# Mutating a minibinder against a TusE/DsrC/DsvC family sulfur relay protein

The target was a bacterial TusE/DsrC/DsvC family sulfur relay protein.

Target sequence: MYDIECNGRKLARDKEGFLLSPDDWNDEVAEIIAADEGYDDFNEEKREIVKFMRNYYLKFHAFPILDAVCRYTGQERKCLEKEFINPMKAWKIAGLPKPDGIEFVTLDGEHYLMNECC

Starting binder sequence: SLIRRVAAFQSRRLKGLSRSEFRDKIEEVAEFLGFYDPDDDDEPDDEDMITRSELEALVDELYQ

Co-folded model of the target and the binder:
Amino acid sequence: MYDIECNGRKLARDKEGFLLSPDDWNDEVAEIIAADEGYDDFNEEKREIVKFMRNYYLKFHAFPILDAVCRYTGQERKCLEKEFINPMKAWKIAGLPKPDGIEFVTLDGEHYLMNECC
Amino acid sequence: SLIRRVAAFQSRRLKGLSRSEFRDKIEEVAEFLGFYDPDDDDEPDDEDMITRSELEALVDELYQ
């Protein structure tokens, strides 16, 4: 099942878990997606990262350089690795569409690297 | 530098723009991320911030 429920409403997601209608997003939706992605503690550090990634995308329609996200939010370098391990999960929680031309790959399941494809 | 990485990444997604359009987009991104303050052209205390002169040089380097 790809849809989620928030306050009795079904919000559609694609097969990979990306929200299909970004305008349906709010703080409660973010918490539901975060729990679905395996984050029991959607703490302030995670929330700040997610909100900034969303604000950046809504303005520039692009995936942000992650070290710049960490700098802006006042968090240590590699904050995405610390808080999420896989940065694509933060993107999903931000309620944003699957980004074109990038992916995150790992050999060990603990360290993810951005790969630009196409 | 971090702003160079940001600008290079963005430049690959900014096709078909005039130089001035490209510069305006790079400036907007840099300002949004806190690398550039258009109202303060003094030497910044923050190591990651750039001046207008540095921004123009970066744009020239990346615009192809």
């Amino acid at each position: 099942m790809y849809d989620i429920e928030c306050n009795g409403r079904k919000l559609a997601r694609d097969k990979e878990g990306f929200l299909l209608s970004p305008d349906d997003w709010n703080d409660e939706v973010a918490e539901i997606i975060a729990a679905d992605e395996g984050y029991d503690d959607f703490n302030e550090e995670k929330r700040e990262i997610v909100k900034f990634m969303r604000n950046y995308y809504l303005k520039f329609h692009a995936f942000p350089i992650l070290d710049a996200v960490c700098r802006y939010t006042g968090q240590e370098r590699k904050c995405l690795e610390k808080e999420f391990i896989n940065p694509m999960k933060a993107w999903k929680i931000a309620g944003l569409p699957k980004p074109d031309g990038i992916e995150f790959v790992t050999l060990d399941g603990e360290h993810y690297l951005m790969n630009e494809c196409c | 530098s971090l702003i160079r990485r940001v600008a290079a990444f963005q430049s690959r997604r900014l096709k078909g723009l005039s130089r001035s359009e490209f510069r305006d987009k790079i400036e907007e991104v840099a300002e949004f991320l806190g690398f550039y303050d258009p109202d303060d052209d003094d030497e910044p205390d923050d190591e990651d911030m750039i001046t207008r002169s540095e921004l123009e040089a970066l744009v020239d380097e990346l615009y192809q």

However plausible they look, the structures and binding effects described here were computed, not measured.

## 1. Q10L, F32W, D46L

With the starting design as the template, Q10L, F32W and D46L were predicted to destabilize the complex severely. In the binder, Q10 on helix 1 had hydrogen-bonded to target Y56, F32 on helix 2 had nestled against target F52, N55, Y56, K59 and F60, and loop residue D46 had formed a salt bridge with target R71. The variant had no reliable pose. Leucine cannot make either polar interaction, and tryptophan may have been too bulky.

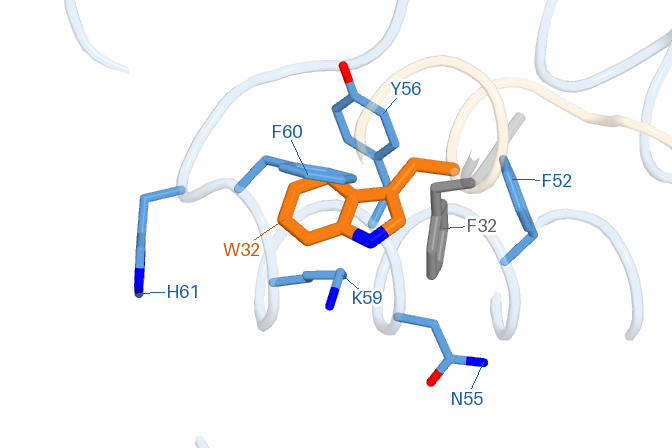
F32W overlaid on the template's pose near target F52, Y56, K59 and F60, with the old side chain gray, the new one orange and target residues blue. Here and below, any dashes link polar atoms that lie close in one sampled model; the text goes by what most predictions agree on, which may be fewer bonds.

## 2. L33N, D48P

The L33N and D48P variant scored far below the template. Binder L33, on helix 2, had rested against target F52, Y56 and A68, while loop residue D48 had paired with target R71. No dependable binding mode emerged. Asparagine probably suited that hydrophobic patch poorly, although proline also removed a charge and constrained the loop.

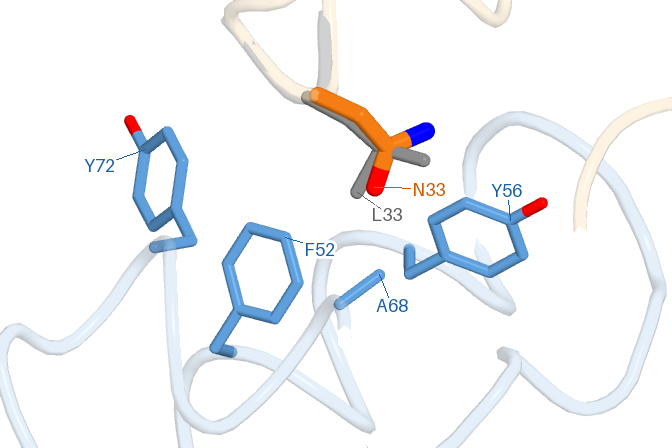
L33N overlaid on the template's pose, beside target F52, Y56, A68 and Y72.

## 3. F32L, F35A

Combining F32L with F35A gave a much poorer predicted binder. Binder F32 had covered the aromatic patch around target Y56, and F35, in the following loop, had touched target A68 and R71. Both mutations shrank hydrophobic side chains, so lost buried surface may explain why the variant could not be placed with confidence.

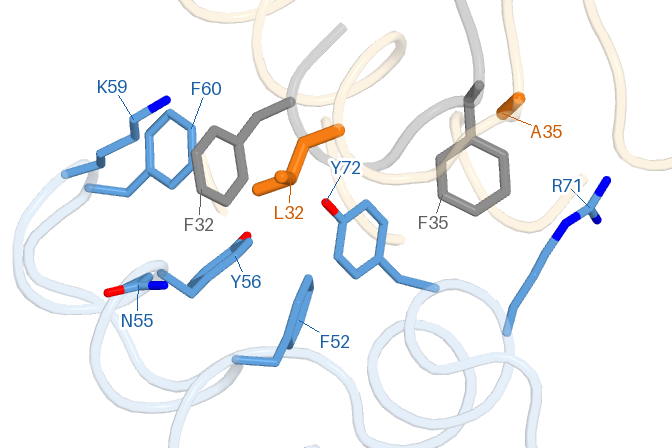
F32L and F35A with target F52, Y56, F60, R71 and Y72.

## 4. A7P, S53A

With A7P in helix 1 and S53A in helix 3, predicted affinity was far lower. Neither binder residue had held a steady target contact, yet the pose became uncertain. Proline interrupts helical hydrogen bonding, so it may have distorted the helix that presented binder V6 and F9 to target I65.

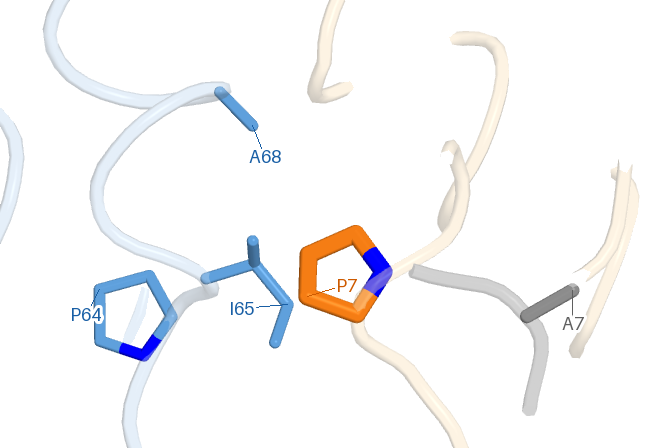
A7P superimposed on the template's pose, near target P64, I65 and A68.

## 5. A7T, L62V

A7T in helix 1 and L62V in helix 3 came out ahead in the prediction, and this variant became the template. Neither position contacted the target consistently, before or after. Elsewhere, binder R13 gained a hydrogen bond to the backbone of target D100 and a contact with I102, while binder F35 lost touch with target A68. The helices may have settled differently, but no direct contact of the mutated residues explained the gain.

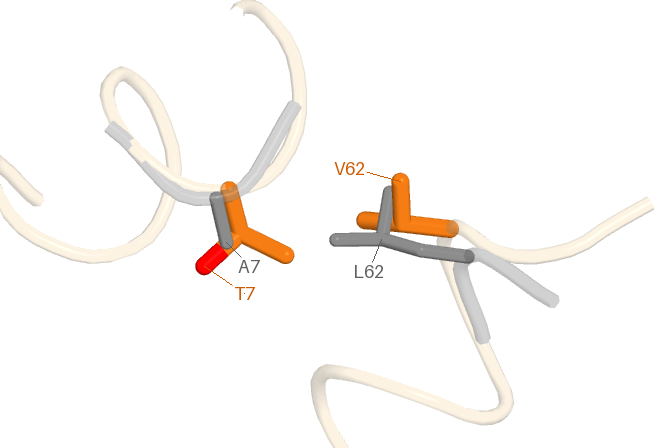
A7T and L62V, with no target residue close enough to be drawn.

## 6. L33Q, F35L

The pair L33Q and F35L scored far below the new template. Binder L33 had lain against target F52, Y56 and A68, and binder F35 against target R71; the replacements had no trustworthy pose. Glutamine, like asparagine earlier, put a polar amide at a hydrophobic position. That made L33Q a reasonable suspect, though this variant could not separate the two mutations.

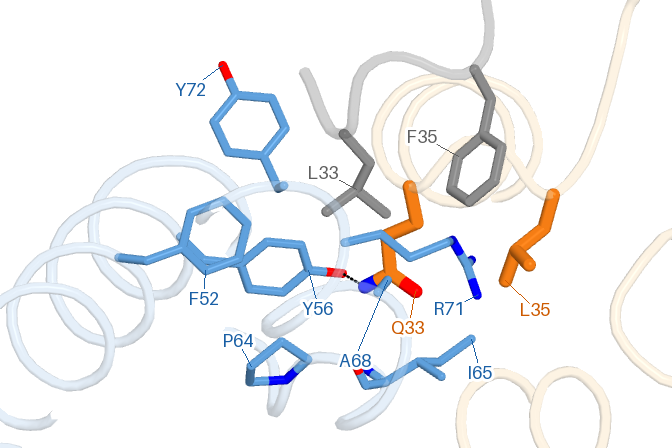
L33Q and F35L beside target F52, Y56, A68 and R71.

## 7. F9Q, L33Q, F35L

Together, F9Q, L33Q and F35L were predicted to destabilize the complex greatly. Binder F9, on helix 1, had spread its ring across target I65, I102, M114 and E116. This variant therefore swapped hydrophobic contact residues for polar ones on both interface helices, a plausible reason why no convincing arrangement was found.

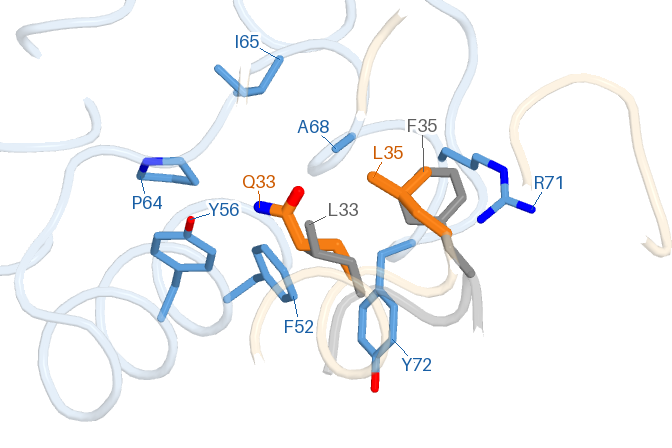
L33Q and F35L in the triple variant, with target F52, Y56, I65, A68 and R71.

## 8. F9Q, L33Q

F9Q and L33Q, with binder F35 left alone, came out far behind in the prediction. The pose was again unresolved, so F35L was not needed for a loss of this size. The likely cause was removing nonpolar side chains from the target's I65 region, its F52 region, or both.

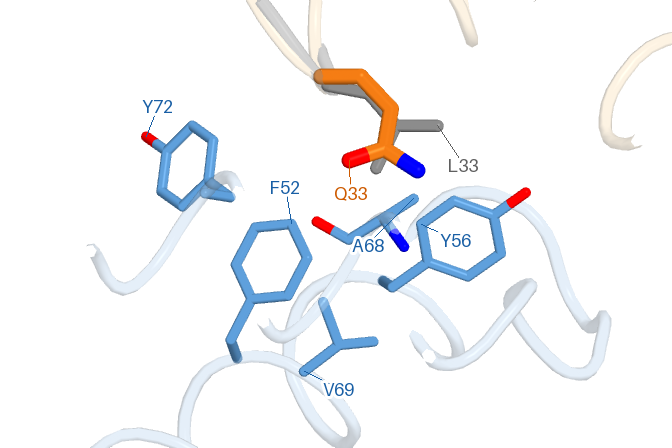
L33Q laid onto the template's pose, near target F52, Y56, A68 and V69.

## 9. F9S, R13V, M49S

Predicted affinity was much lower for F9S, R13V and M49S. On binder helix 1, S9 still reached target I65 but lost I102, M114 and E116. Binder V13 gave up arginine's contacts with target D100 and I102 and merely grazed F60 and H61. Binder R12 also lost its salt bridge to target E116, and binder L2 its contacts with target A68 and R71.

In return, binder loop residue S49 hydrogen-bonded to target R71, and binder Q10 met target A62. Those gains apparently could not offset the losses along helix 1.

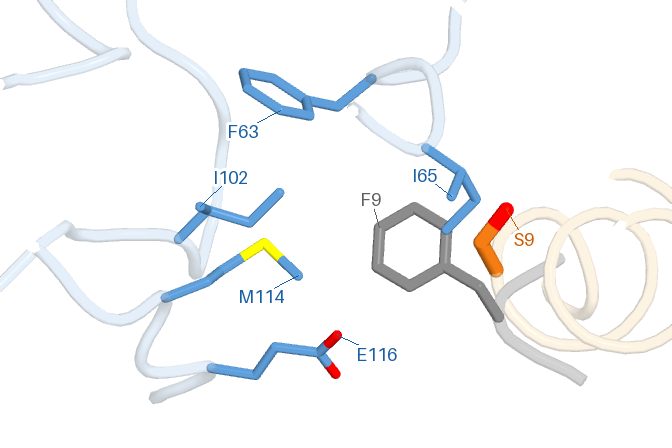
F9S with target F63, I65, I102, M114 and E116.

## 10. Q10N, R13K, F35Y

The variant carrying Q10N, R13K and F35Y was a far poorer predicted binder. In the template, binder Q10 had hydrogen-bonded to target Y56, binder R13 had reached the backbone of target D100, and binder F35 had leaned on target R71. The new contacts could not be assigned reliably. Even conservative mutations alter geometry: asparagine is shorter than glutamine, lysine lacks arginine's branched hydrogen-bonding group, and tyrosine adds a hydroxyl. Any of these might have mattered.

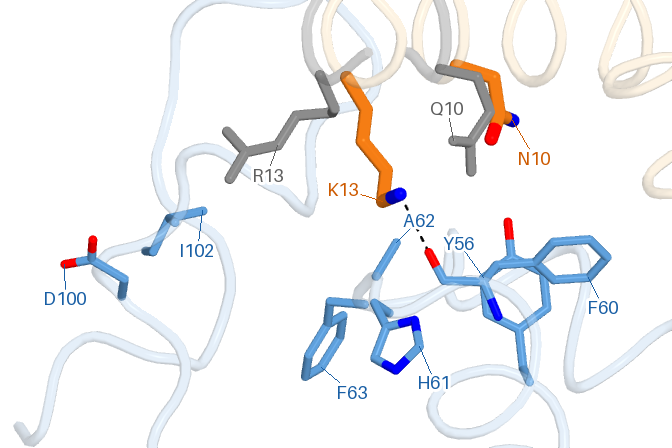
R13K and Q10N near target Y56, F60, D100 and I102.

## 11. F35L, D48E, Y63F

The loop mutations F35L, D48E and Y63F scored above the template and were all carried forward. Binder L35 and E48 both stayed against target R71, although E48 did not keep aspartate's salt bridge. Binder position 63 had no lasting target contact in either form, and binder R5 gained packing against target D67. Neither a ring at 35 nor a salt bridge from 48 seemed essential, but no single mutation could be credited.

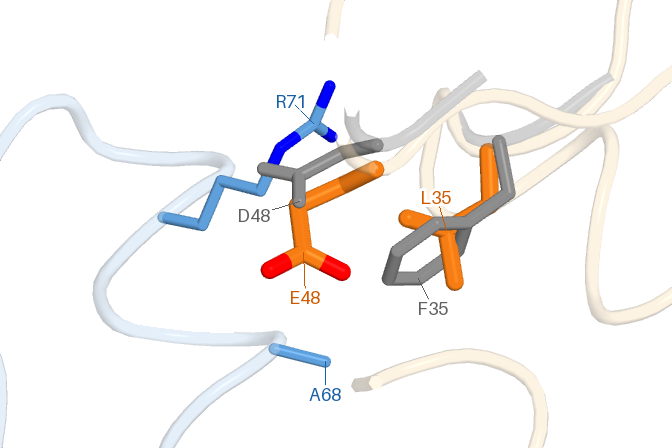
F35L and D48E beside target A68 and R71.

## 12. F9M, E48Q

F9M with E48Q fell far behind the updated template in the prediction. Binder M9 kept target I65 and picked up I102, but lost M114 and E116, while binder Q48 still lay against target R71. Binder R5 shifted its packing from target D67 to I65, binder L2 left target R71, and binder R13 lost a salt bridge it had made with target E116 in this template. The changes clustered on helix 1, suggesting that flexible methionine replaced the flat ring poorly, though the lost charge at 48 may have contributed.

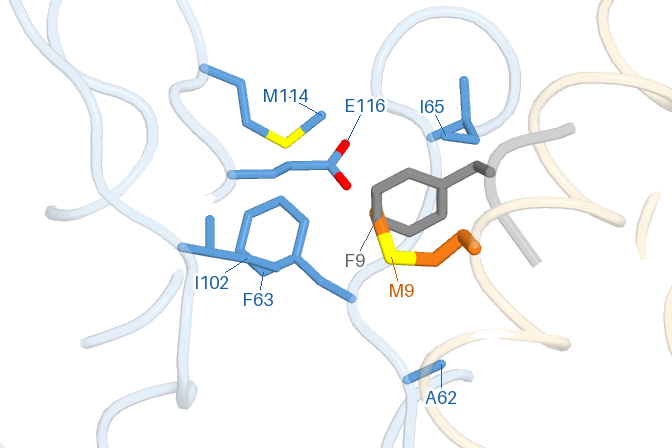
F9M among target F63, I65, I102, M114 and E116.

## 13. R13M, V29S

R13M and V29S were predicted to destabilize the complex sharply. Binder R13 had hydrogen-bonded to the backbone of target D100 and G101 and paired with E116, none of which a methionine side chain can reproduce. Binder V29, on helix 2, had sat against target Y56 and F60, where a small polar serine would probably fit less well. The variant's placement was too uncertain to check either explanation.

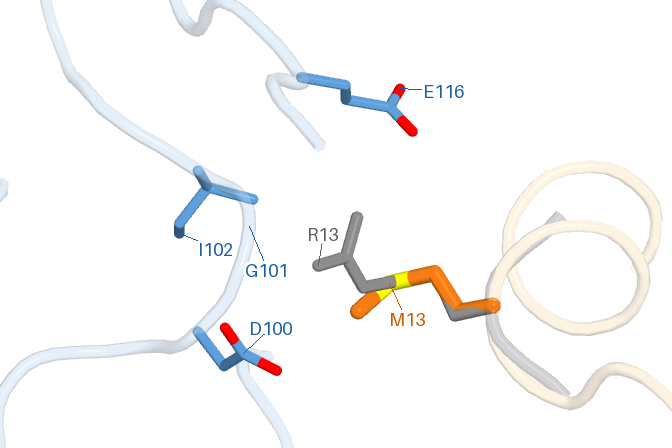
R13M overlaid on the template's pose, with target D100, G101, I102 and E116.

## 14. I3P, R5Y, R52P

After I3P, R5Y and R52P, predicted affinity was far lower. Binder R5 had formed a salt bridge with target D67, which neutral tyrosine cannot maintain. Binder I3 and R52 had made no regular target contact, but prolines there may have disturbed helices 1 and 3. No credible pose was obtained, leaving both lost charge and a damaged fold as possible causes.

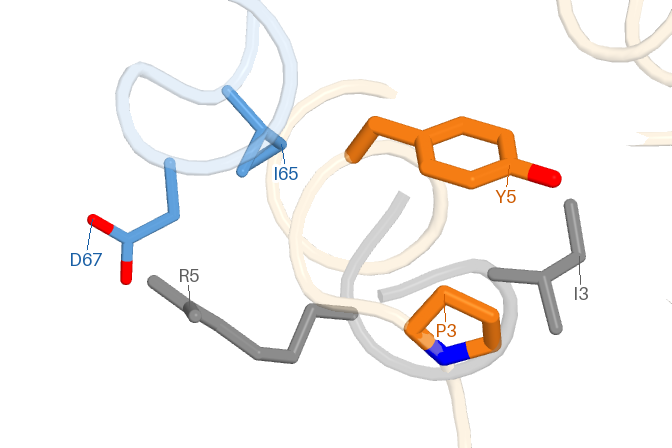
R5Y and I3P superimposed on the template's pose, near target I65 and D67.

## 15. K25R, E28D

K25R and E28D, both on helix 2, produced a better predicted binder, which became the template. Binder K25 had only brushed target F60, whereas R25 lay against it and hydrogen-bonded to its backbone. The shorter binder D28 kept target F60 but lost its packing and salt bridge with K59, and binder R13 lost its salt bridge with target E116. Arginine's closer engagement of target F60 may have outweighed these losses, though K25R was never tried alone.

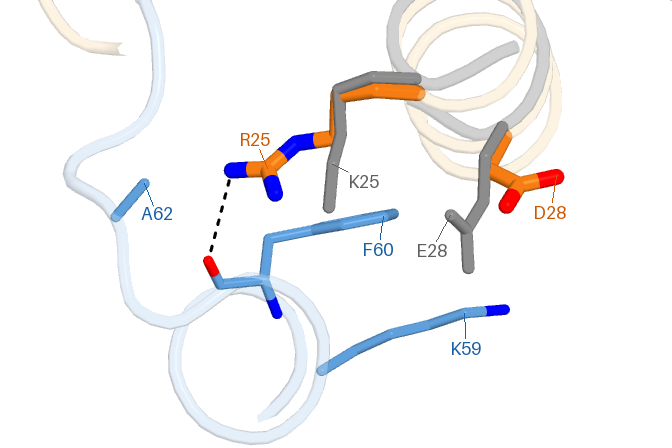
E28D and K25R beside target K59, F60 and A62.

## 16. R13I, G16R

The R13I and G16R variant scored far below the template and was not kept. Binder R13 had hydrogen-bonded to the backbone of target D100 and rested on I102, while binder I13 only skimmed target A62. Binder loop position 16 made no steady contact as either residue. Losing the arginine at 13 was the more visible explanation, although replacing glycine could also have strained the loop.

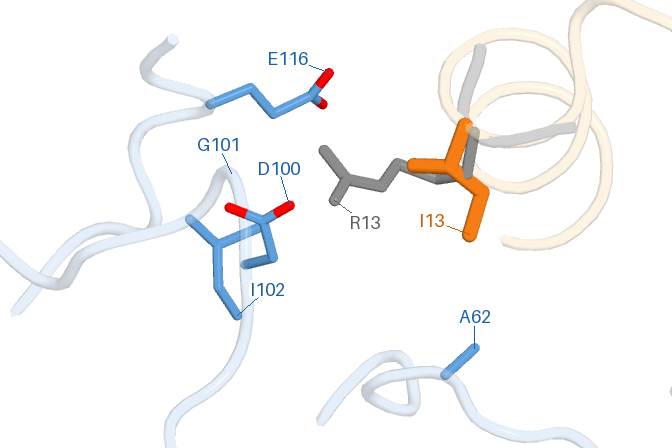
R13I with target A62, D100, G101, I102 and E116.

## The final design and what the target wants

The best design was variant 15, which carried A7T, K25R, E28D, F35L, D48E, L62V and Y63F. It scored far above the starting design, and its interface was predicted with confidence.

Final binder sequence: SLIRRVTAFQSRRLKGLSRSEFRDRIEDVAEFLGLYDPDDDDEPDDEEMITRSELEALVDEVFQ

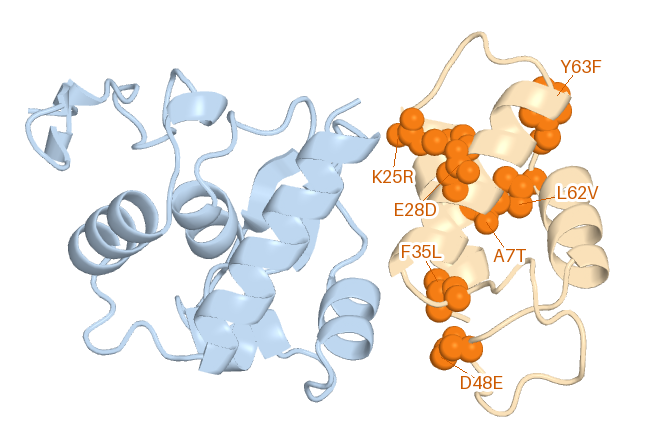
The whole final complex, with the target pale blue, the binder pale orange and side chains that differ from the start as orange spheres.

The predictions favored a hydrophobic center built from two binder helices. On helix 1, V6 and aromatic F9 covered target I65, with the ring extending to I102, M114 and E116. On helix 2, V29, F32 and L33 supplied nonpolar surface for the target's F52, Y56 and F60 patch.

Around that center, they favored long polar side chains: binder R13 and R25 for the target backbone at D100 and F60, binder Q10 for target Y56, and binder R5 and R12 for target D67 and E116. Target R71 was met by an acidic binder D46, the backbone of G34 and packing from L2, L35 and E48. Salt bridges from binder positions 28 and 48 appeared dispensable.

Because mutations always came in groups, the cautions remain inferences. The predictions disfavored variants that replaced binder F9 or R13, put polar residues at 29 or 33, resized F32, altered Q10, or introduced proline into a helix.